The target is the bacterial CRISPR-associated endoribonuclease Cas2.

Target sequence: MTVSRMRNGWRIVWCLAVYDCPMTEREERRDYTLFRKKLLQENFLQLQYSLYVKHYPTYAQANAVIERLRSNIPAGASVAFFFVTDKQWAMTEEFYGTKKTKQKPDEYEQIDLF

Starting minibinder: QDEEEEEENIRRIFELIMELIELMKQLRYADPEEREKLKKKLKELWRELIREAKKADAGVFIFRNQ

This is the structural model for those sequences.
Amino acid sequence: MTVSRMRNGWRIVWCLAVYDCPMTEREERRDYTLFRKKLLQENFLQLQYSLYVKHYPTYAQANAVIERLRSNIPAGASVAFFFVTDKQWAMTEEFYGTKKTKQKPDEYEQIDLF
Amino acid sequence: QDEEEEEENIRRIFELIMELIELMKQLRYADPEEREKLKKKLKELWRELIREAKKADAGVFIFRNQ
Repeated sequence: MTVSRMRNGWRIVWCLAVYDCPMTEREERRDYTLFRKKLLQENFLQLQYSLYVKHYPTYAQANAVIERLRSNIPAGASVAFFFVTDKQWAMTEEFYGTKKTKQKPDEYEQIDLF
Repeated sequence: QDEEEEEENIRRIFELIMELIELMKQLRYADPEEREKLKKKLKELWRELIREAKKADAGVFIFRNQ
């Protein structure tokens, strides 16, 4: 069984992690820092504040990592994981309107935008 | 067509993600009183993102630890 049989326009290329954390209190800031460390330990690359990305060749690999990260999400925090194809990832650049912002997009930009 | 609608849904989700990130950036530098306004906007955007992700049945997983 292959991933290609799940949905016709759906392929796993990039796993985006967006972390929604209010950081007004010390515990909230500490929890953000700890979760950020876990993302980096899983080899996610920080593109900008609260936005992390990791490329996976299969959905199974991405899902396994998400399951590991799930247990590290602190109470009261929210994390969204987005599975996008190369085509959909390119759409984020077109929608965002610029790749020259102060963001640190070097790792992903060089795959598609160079 | 169904493919066109899915692409439009994905674009809308990306719009919400970009707005969410922008608000989180503003929150980093906000005064205490601005912080409360931004938190309210963030909560609304997060709810909208969840609604759009569920409607689209796209490759989006949203996890909340409550």

All structures and binding effects here are predicted by computation, not measured.

Problem: The binder's Arg28, in the first helix, rests against the target's Tyr49. What happens with glutamate in its place?

Solution: Computed binding holds steady, and the starting design remains the current lead. Glu28 only grazes Tyr49, so that contact probably contributes little.

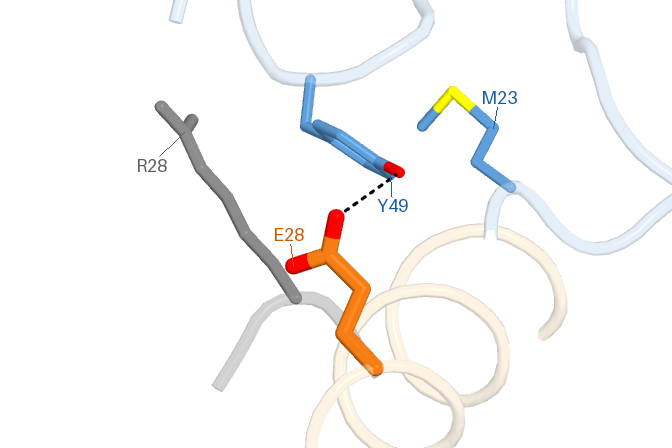
Glutamate in place of Arg28 near the target's Met23 and Tyr49, with the old side chain gray, the new one orange and target residues blue. Throughout, dashed lines are the polar contacts of just the one model drawn; the text follows the consensus of the predictions, so the two can differ.

Problem: A mutant has glutamine in place of Ile17, tryptophan in place of Met18, serine in place of Met24 and tyrosine in place of Arg64. The old helix residues touch the target's Val18 and Phe82, Tyr96, and Tyr49 and Ser50, respectively; Arg64, on the strand, skims Ala77 and Ser78. How does it fare?

Solution: It is predicted to destabilize the complex, and no reliable pose emerges. Disrupted nonpolar packing is plausible, but no single edit can be blamed.

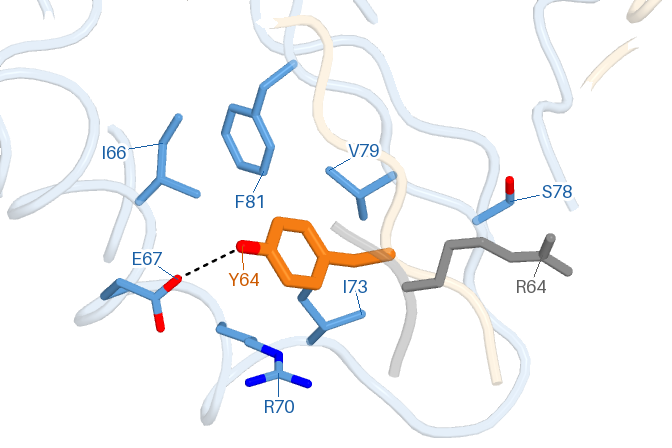
Tyrosine in place of Arg64, with the target's Ser78 and Val79.

Problem: The binder's Phe14 touches the target's Thr92, Glu15 touches Phe95, Met24 meets Tyr49 and Ser50, and Asp57 brushes Arg7. What if leucine, aspartate, tryptophan and asparagine take their respective places?

Solution: Computed binding goes down. The binder cannot be placed with confidence, leaving no contacts to explain why.

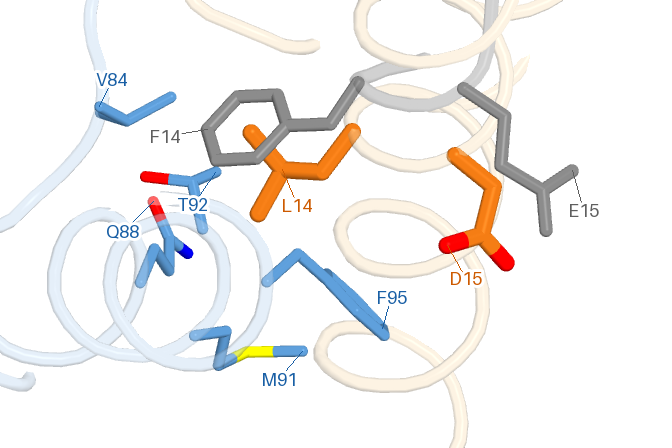
Leucine in place of Phe14 and aspartate in place of Glu15, near the target's Thr92 and Phe95.

Problem: Gly59, in the loop before the binder's strand, shares a backbone hydrogen bond with the target's Phe83. What does alanine in its place do?

Solution: Predicted stability is unchanged. Ala59 keeps the bond and leans on Phe83, while the binder's Arg35 leaves the target's Thr24. Glycine's flexibility seems dispensable here.

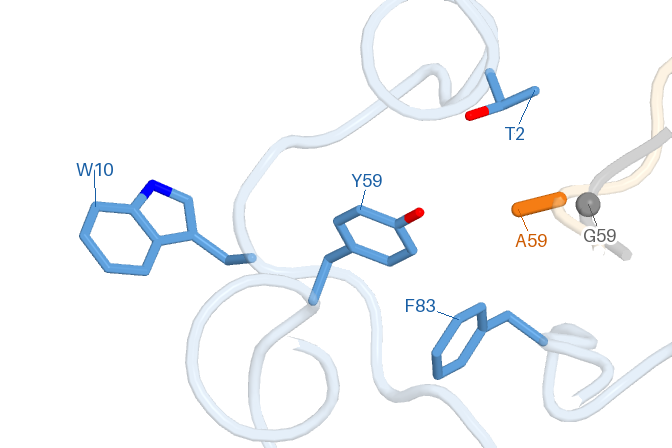
Alanine in place of Gly59, beside the target's Tyr59 and Phe83.

Problem: On the binder's strand, Phe63 lies against the target's Arg70 and Ile73 and pairs its backbone with Val79. How does tyrosine compare?

Solution: Computed binding hardly moves. Tyr63 keeps those contacts and also reaches the target's Ile66 and Phe81. Either ring apparently serves.

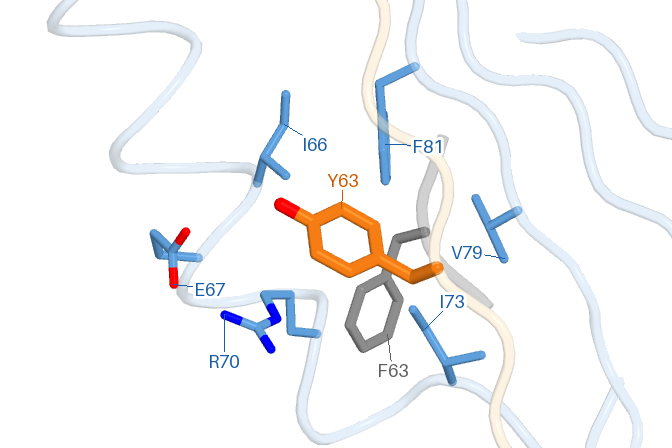
Tyrosine in place of Phe63, among the target's Ile66, Arg70, Ile73 and Phe81.

Problem: What about glutamate alone in place of Phe14, the helix residue that sits against the target's Thr92?

Solution: This edit is predicted to destabilize the complex, and leaves no trustworthy pose. A carboxylate probably pays to shed its water here while failing to supply the ring's nonpolar surface.

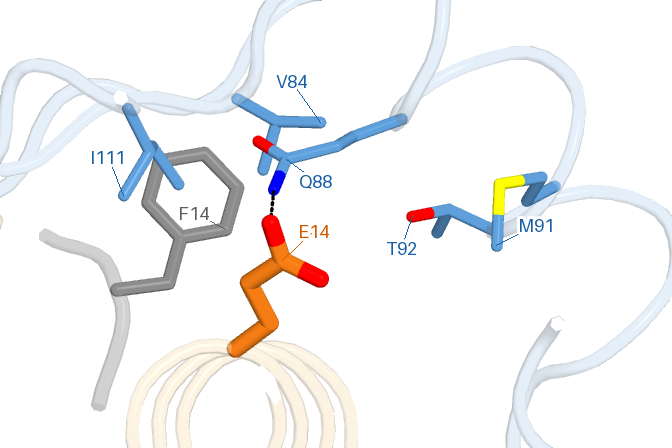
Glutamate in place of Phe14, near the target's Gln88, Met91 and Thr92.

Problem: Midway along the binder's first helix, Ile21 contacts the target's Gln48 and Leu51. What follows from serine in its place?

Solution: Computed binding goes up, and this mutant becomes the current lead. Ser21 hydrogen-bonds to the backbone of the target's Tyr49. The binder's Met18 now touches Gln48, while Lys25 loses its hydrogen bond there. A small hydroxyl likely suits this exposed backbone better than a branched hydrocarbon.

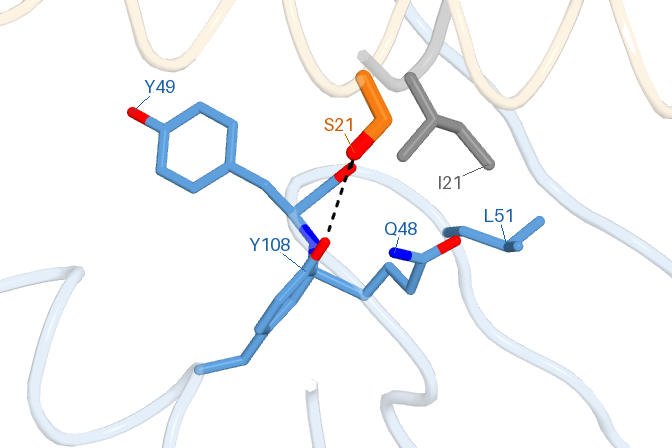
Serine in place of Ile21, with the target's Gln48, Tyr49 and Leu51.

Problem: Neither Leu20, in the binder's first helix, nor Ala58, in its loop, touches the target consistently. What comes of histidine in place of Leu20 and valine in place of Ala58?

Solution: Computed binding rises sharply, making this the current lead. His20 lies against the target's Val18 and Asp20 and hydrogen-bonds to Asp20, while Val58 only skims Phe82, Phe83 and Val84. Giving that carboxylate a partner is an attractive explanation, but the edits are not tested separately.

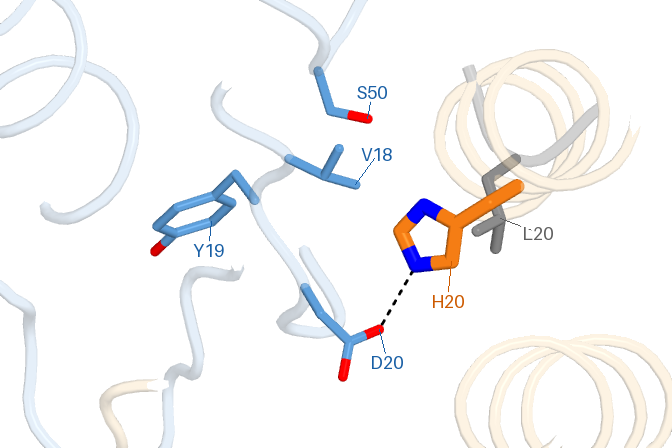
Histidine in place of Leu20, near the target's Val18, Asp20 and Ser50.

Problem: The binder's Arg47 has no lasting target contact, whereas Phe61 touches the target's Tyr59 and Phe83 and pairs its backbone with Phe81. What of aspartate in place of Arg47 and isoleucine in place of Phe61?

Solution: The complex is predicted to be about as stable, so neither edit is kept. Asp47 stays clear of the target. Ile61 preserves the pairing and meets Met1, Ile66 and Phe83, suggesting that this site needs no ring.

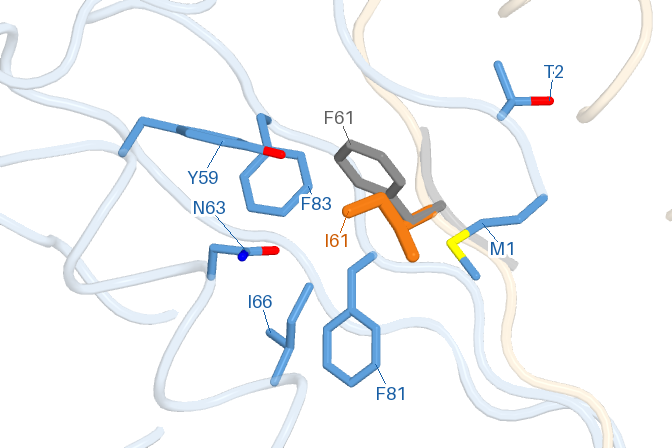
Isoleucine in place of Phe61, near the target's Met1, Ile66 and Phe83.

Problem: The binder's Glu15 touches the target's Phe95, Met18 touches Gln48 and Tyr96, Val60 touches Phe82, and Phe61 touches Tyr59 and Phe83. How does a mutant fare with histidine, arginine, isoleucine and proline in their respective places?

Solution: Down goes computed binding. Arg18 retains the old partners, but His15 loses Phe95, Ile60 merely brushes Phe81, and the backbone bond from the binder's Gly59 to Phe83 disappears. Proline lacks an amide hydrogen and may distort the strand, although Pro61 still bonds to Phe81 and other edits could be responsible.

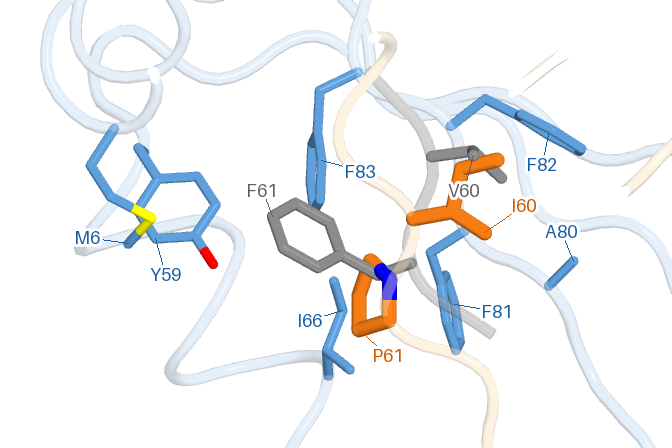
Proline in place of Phe61 and isoleucine in place of Val60, along the target's Phe81, Phe82 and Phe83.

Problem: Take serine in place of Met18, phenylalanine in place of Trp46, lysine in place of Gly59 and isoleucine in place of Phe61. Met18 touches the target's Gln48 and Tyr96; Trp46, in the second helix, covers Val18, Asp20, Ser78 and Ala80; Gly59 and Phe61 pair with Phe83 and Phe81. What results?

Solution: Together these edits are predicted to stabilize the complex, and all enter the current lead. Ser18 hydrogen-bonds to Gln48, and Phe46 keeps the old partners except Val18. Lys59 lies along the target's Tyr59 and Phe83, Ile61 meets Ile66 and Phe83, and the binder's His20 gains a hydrogen bond to Ser50. Better polar pairing and packing may both contribute.

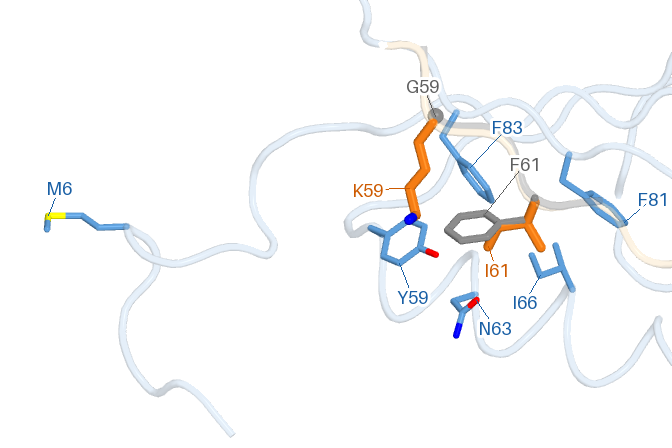
Isoleucine in place of Phe61 and lysine in place of Gly59, near the target's Tyr59, Ile66 and Phe83.

Problem: The binder's Arg64 now hydrogen-bonds to the target's Ser78. What does glutamate in its place do?

Solution: Computed binding stays level, and the current lead stands. Glu64 touches Ser78 without the bond, so neither that bond nor the positive charge seems essential.

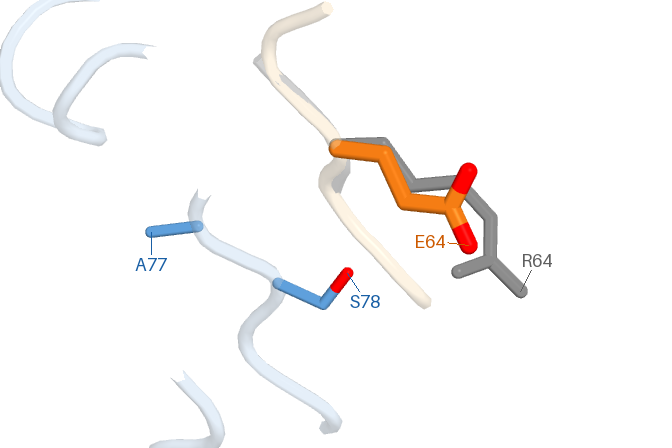
Glutamate in place of Arg64, beside the target's Ala77 and Ser78.

Problem: Leu27, late in the binder's first helix, rests on the target's loop at Pro22 and Thr24. How does tyrosine do there?

Solution: No real change in stability is predicted. Tyr27 keeps only Thr24, so the larger ring apparently finds nothing extra to grip.

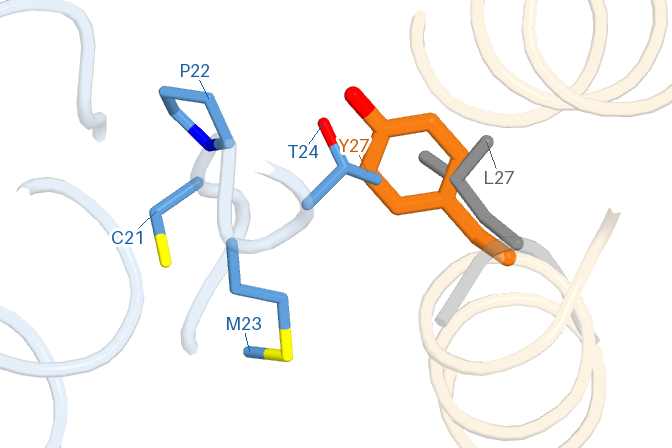
Tyrosine in place of Leu27, by the target's Pro22 and Thr24.

Problem: The binder's Glu15 contacts the target's Phe95, Arg35 contacts Thr24, Val58 contacts Phe82, and Ile61 contacts Ile66 and Phe83. What if tyrosine, lysine, aspartate and valine take their respective places?

Solution: The combination is predicted to destabilize the complex. Tyr15, Lys35 and Val61 keep their partners, but Asp58 leaves Phe82 and only grazes Gln88. The binder's Ile50 also loses Phe82, and His20 its bond to Ser50. Charge beside this hydrophobic patch is a reasonable suspect, though not isolated.

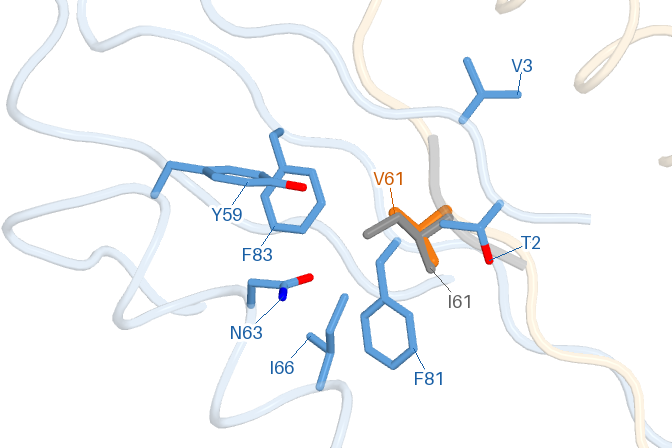
Valine in place of Ile61, near the target's Ile66, Phe81 and Phe83.

Problem: The binder's Lys25 leans on the target's Tyr49, and Arg35 on Thr24. What happens with alanine in place of Lys25 and glutamine in place of Arg35?

Solution: Computed binding is much the same. Both contacts survive, suggesting that neither depends on a positive charge.

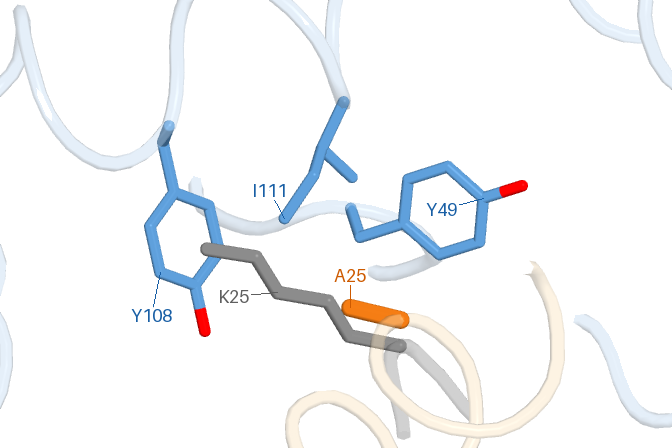
Alanine in place of Lys25, beside the target's Tyr49.

Problem: The binder's Ile10 touches the target's Gln88 and Met91, and Phe14 now nestles among those residues, Leu16, Thr92 and Phe95. What of threonine in place of Ile10 and tyrosine in place of Phe14?

Solution: Predicted stability neither rises nor falls appreciably. Both keep their partners, and Tyr14 adds hydrogen bonds involving Gln88 and Tyr96. Filling the pocket with a ring probably matters more than those bonds.

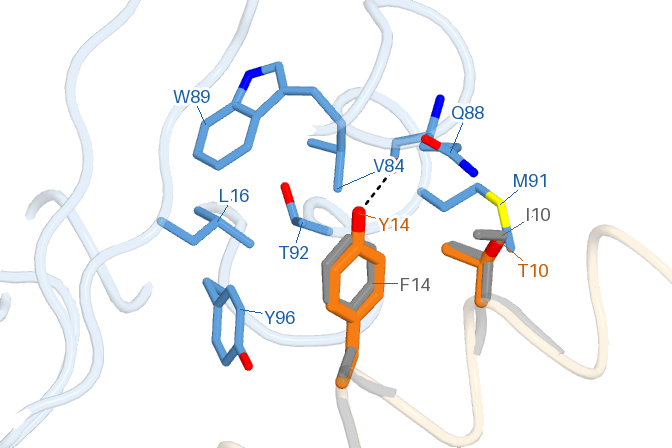
Tyrosine in place of Phe14 and threonine in place of Ile10, near the target's Gln88, Met91 and Thr92.

Problem: Consider glycine in place of Phe14, asparagine in place of Met24, proline in place of Arg28 and glutamate in place of Lys39. Phe14 fills the pocket by the target's Thr92, Met24 touches Cys21, Tyr49 and Ser50, Arg28 sits near the like-charged Arg29, and Lys39 touches Pro22. What is the effect?

Solution: Computed binding drops. Asn24 hydrogen-bonds to the target's Ser50 and the backbone of Tyr19, but Gly14, Pro28 and Glu39 scarcely reach the target. The emptied pocket may be responsible, as may glycine and proline weakening the helix.

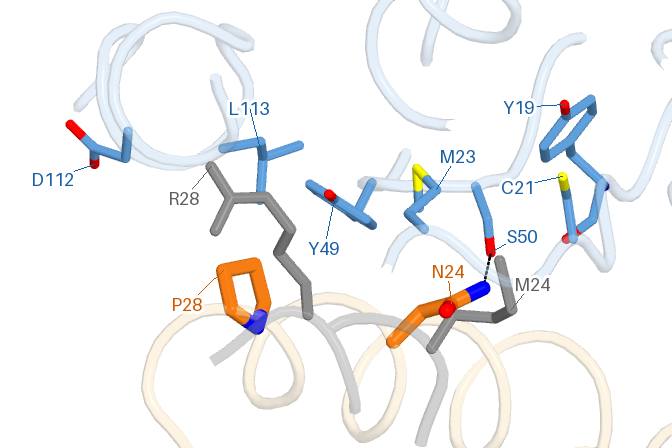
Asparagine in place of Met24 and proline in place of Arg28, near the target's Tyr19, Tyr49 and Ser50.

Problem: The binder's Glu15 touches the target's Phe95, and Met24 touches Cys21, Tyr49 and Ser50. How does a mutant with histidine in place of Glu15 and isoleucine in place of Met24 compare?

Solution: Computed binding is essentially unaltered, and the current lead is retained. Both residues keep their partners, so another medium-sized hydrophobic side chain seems adequate at position 24.

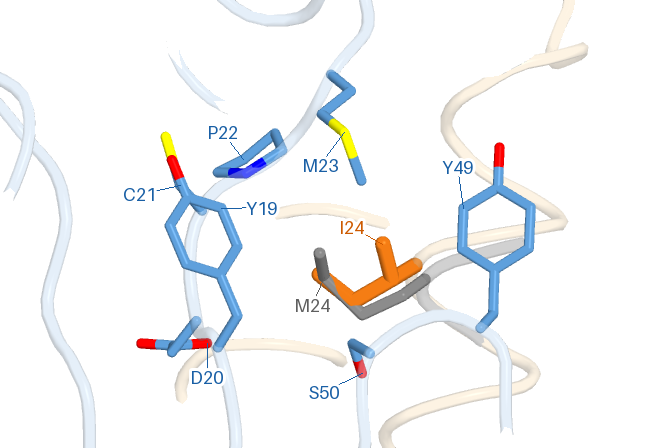
Isoleucine in place of Met24, among the target's Cys21, Tyr49 and Ser50.

The best design overall carries Ser18, His20, Ser21, Phe46, Val58, Lys59 and Ile61. It has a confidently modelled interface and is predicted to bind far better than the starting design.

Final sequence: QDEEEEEENIRRIFELISEHSELMKQLRYADPEEREKLKKKLKELFRELIREAKKADVKVIIFRNQ

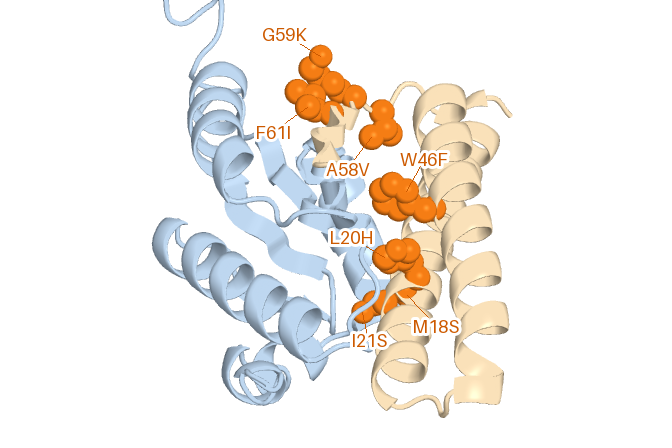
The final complex, with the target pale blue, the binder pale orange and side chains that differ from the start as orange spheres.

The predictions favor a binder strand that pairs with the target's Val79, Phe81 and Phe83, with a hydrophobic residue at binder position 61 and a ring at 63. They favor nonpolar residues at 49, 50, 58 and 60 around the target's Phe82, and an aromatic at 46 over Ser78 and Ala80.

Along the binder's first helix, they favor an aromatic at 14 and a medium-sized hydrophobic residue at 24. Between these, they favor hydrogen-bonding side chains: serine at 21 for the backbone of the target's Tyr49 and, on evidence from combined edits, histidine at 20 for Asp20 and serine at 18 for Gln48. Binder positions 25, 27, 28, 35 and 64 appear tolerant.

The clearest thing to avoid is a negative charge at binder position 14. Glycine there, aspartate at 58 and proline in the helix or strand also look unfavorable, though each appears only alongside other edits.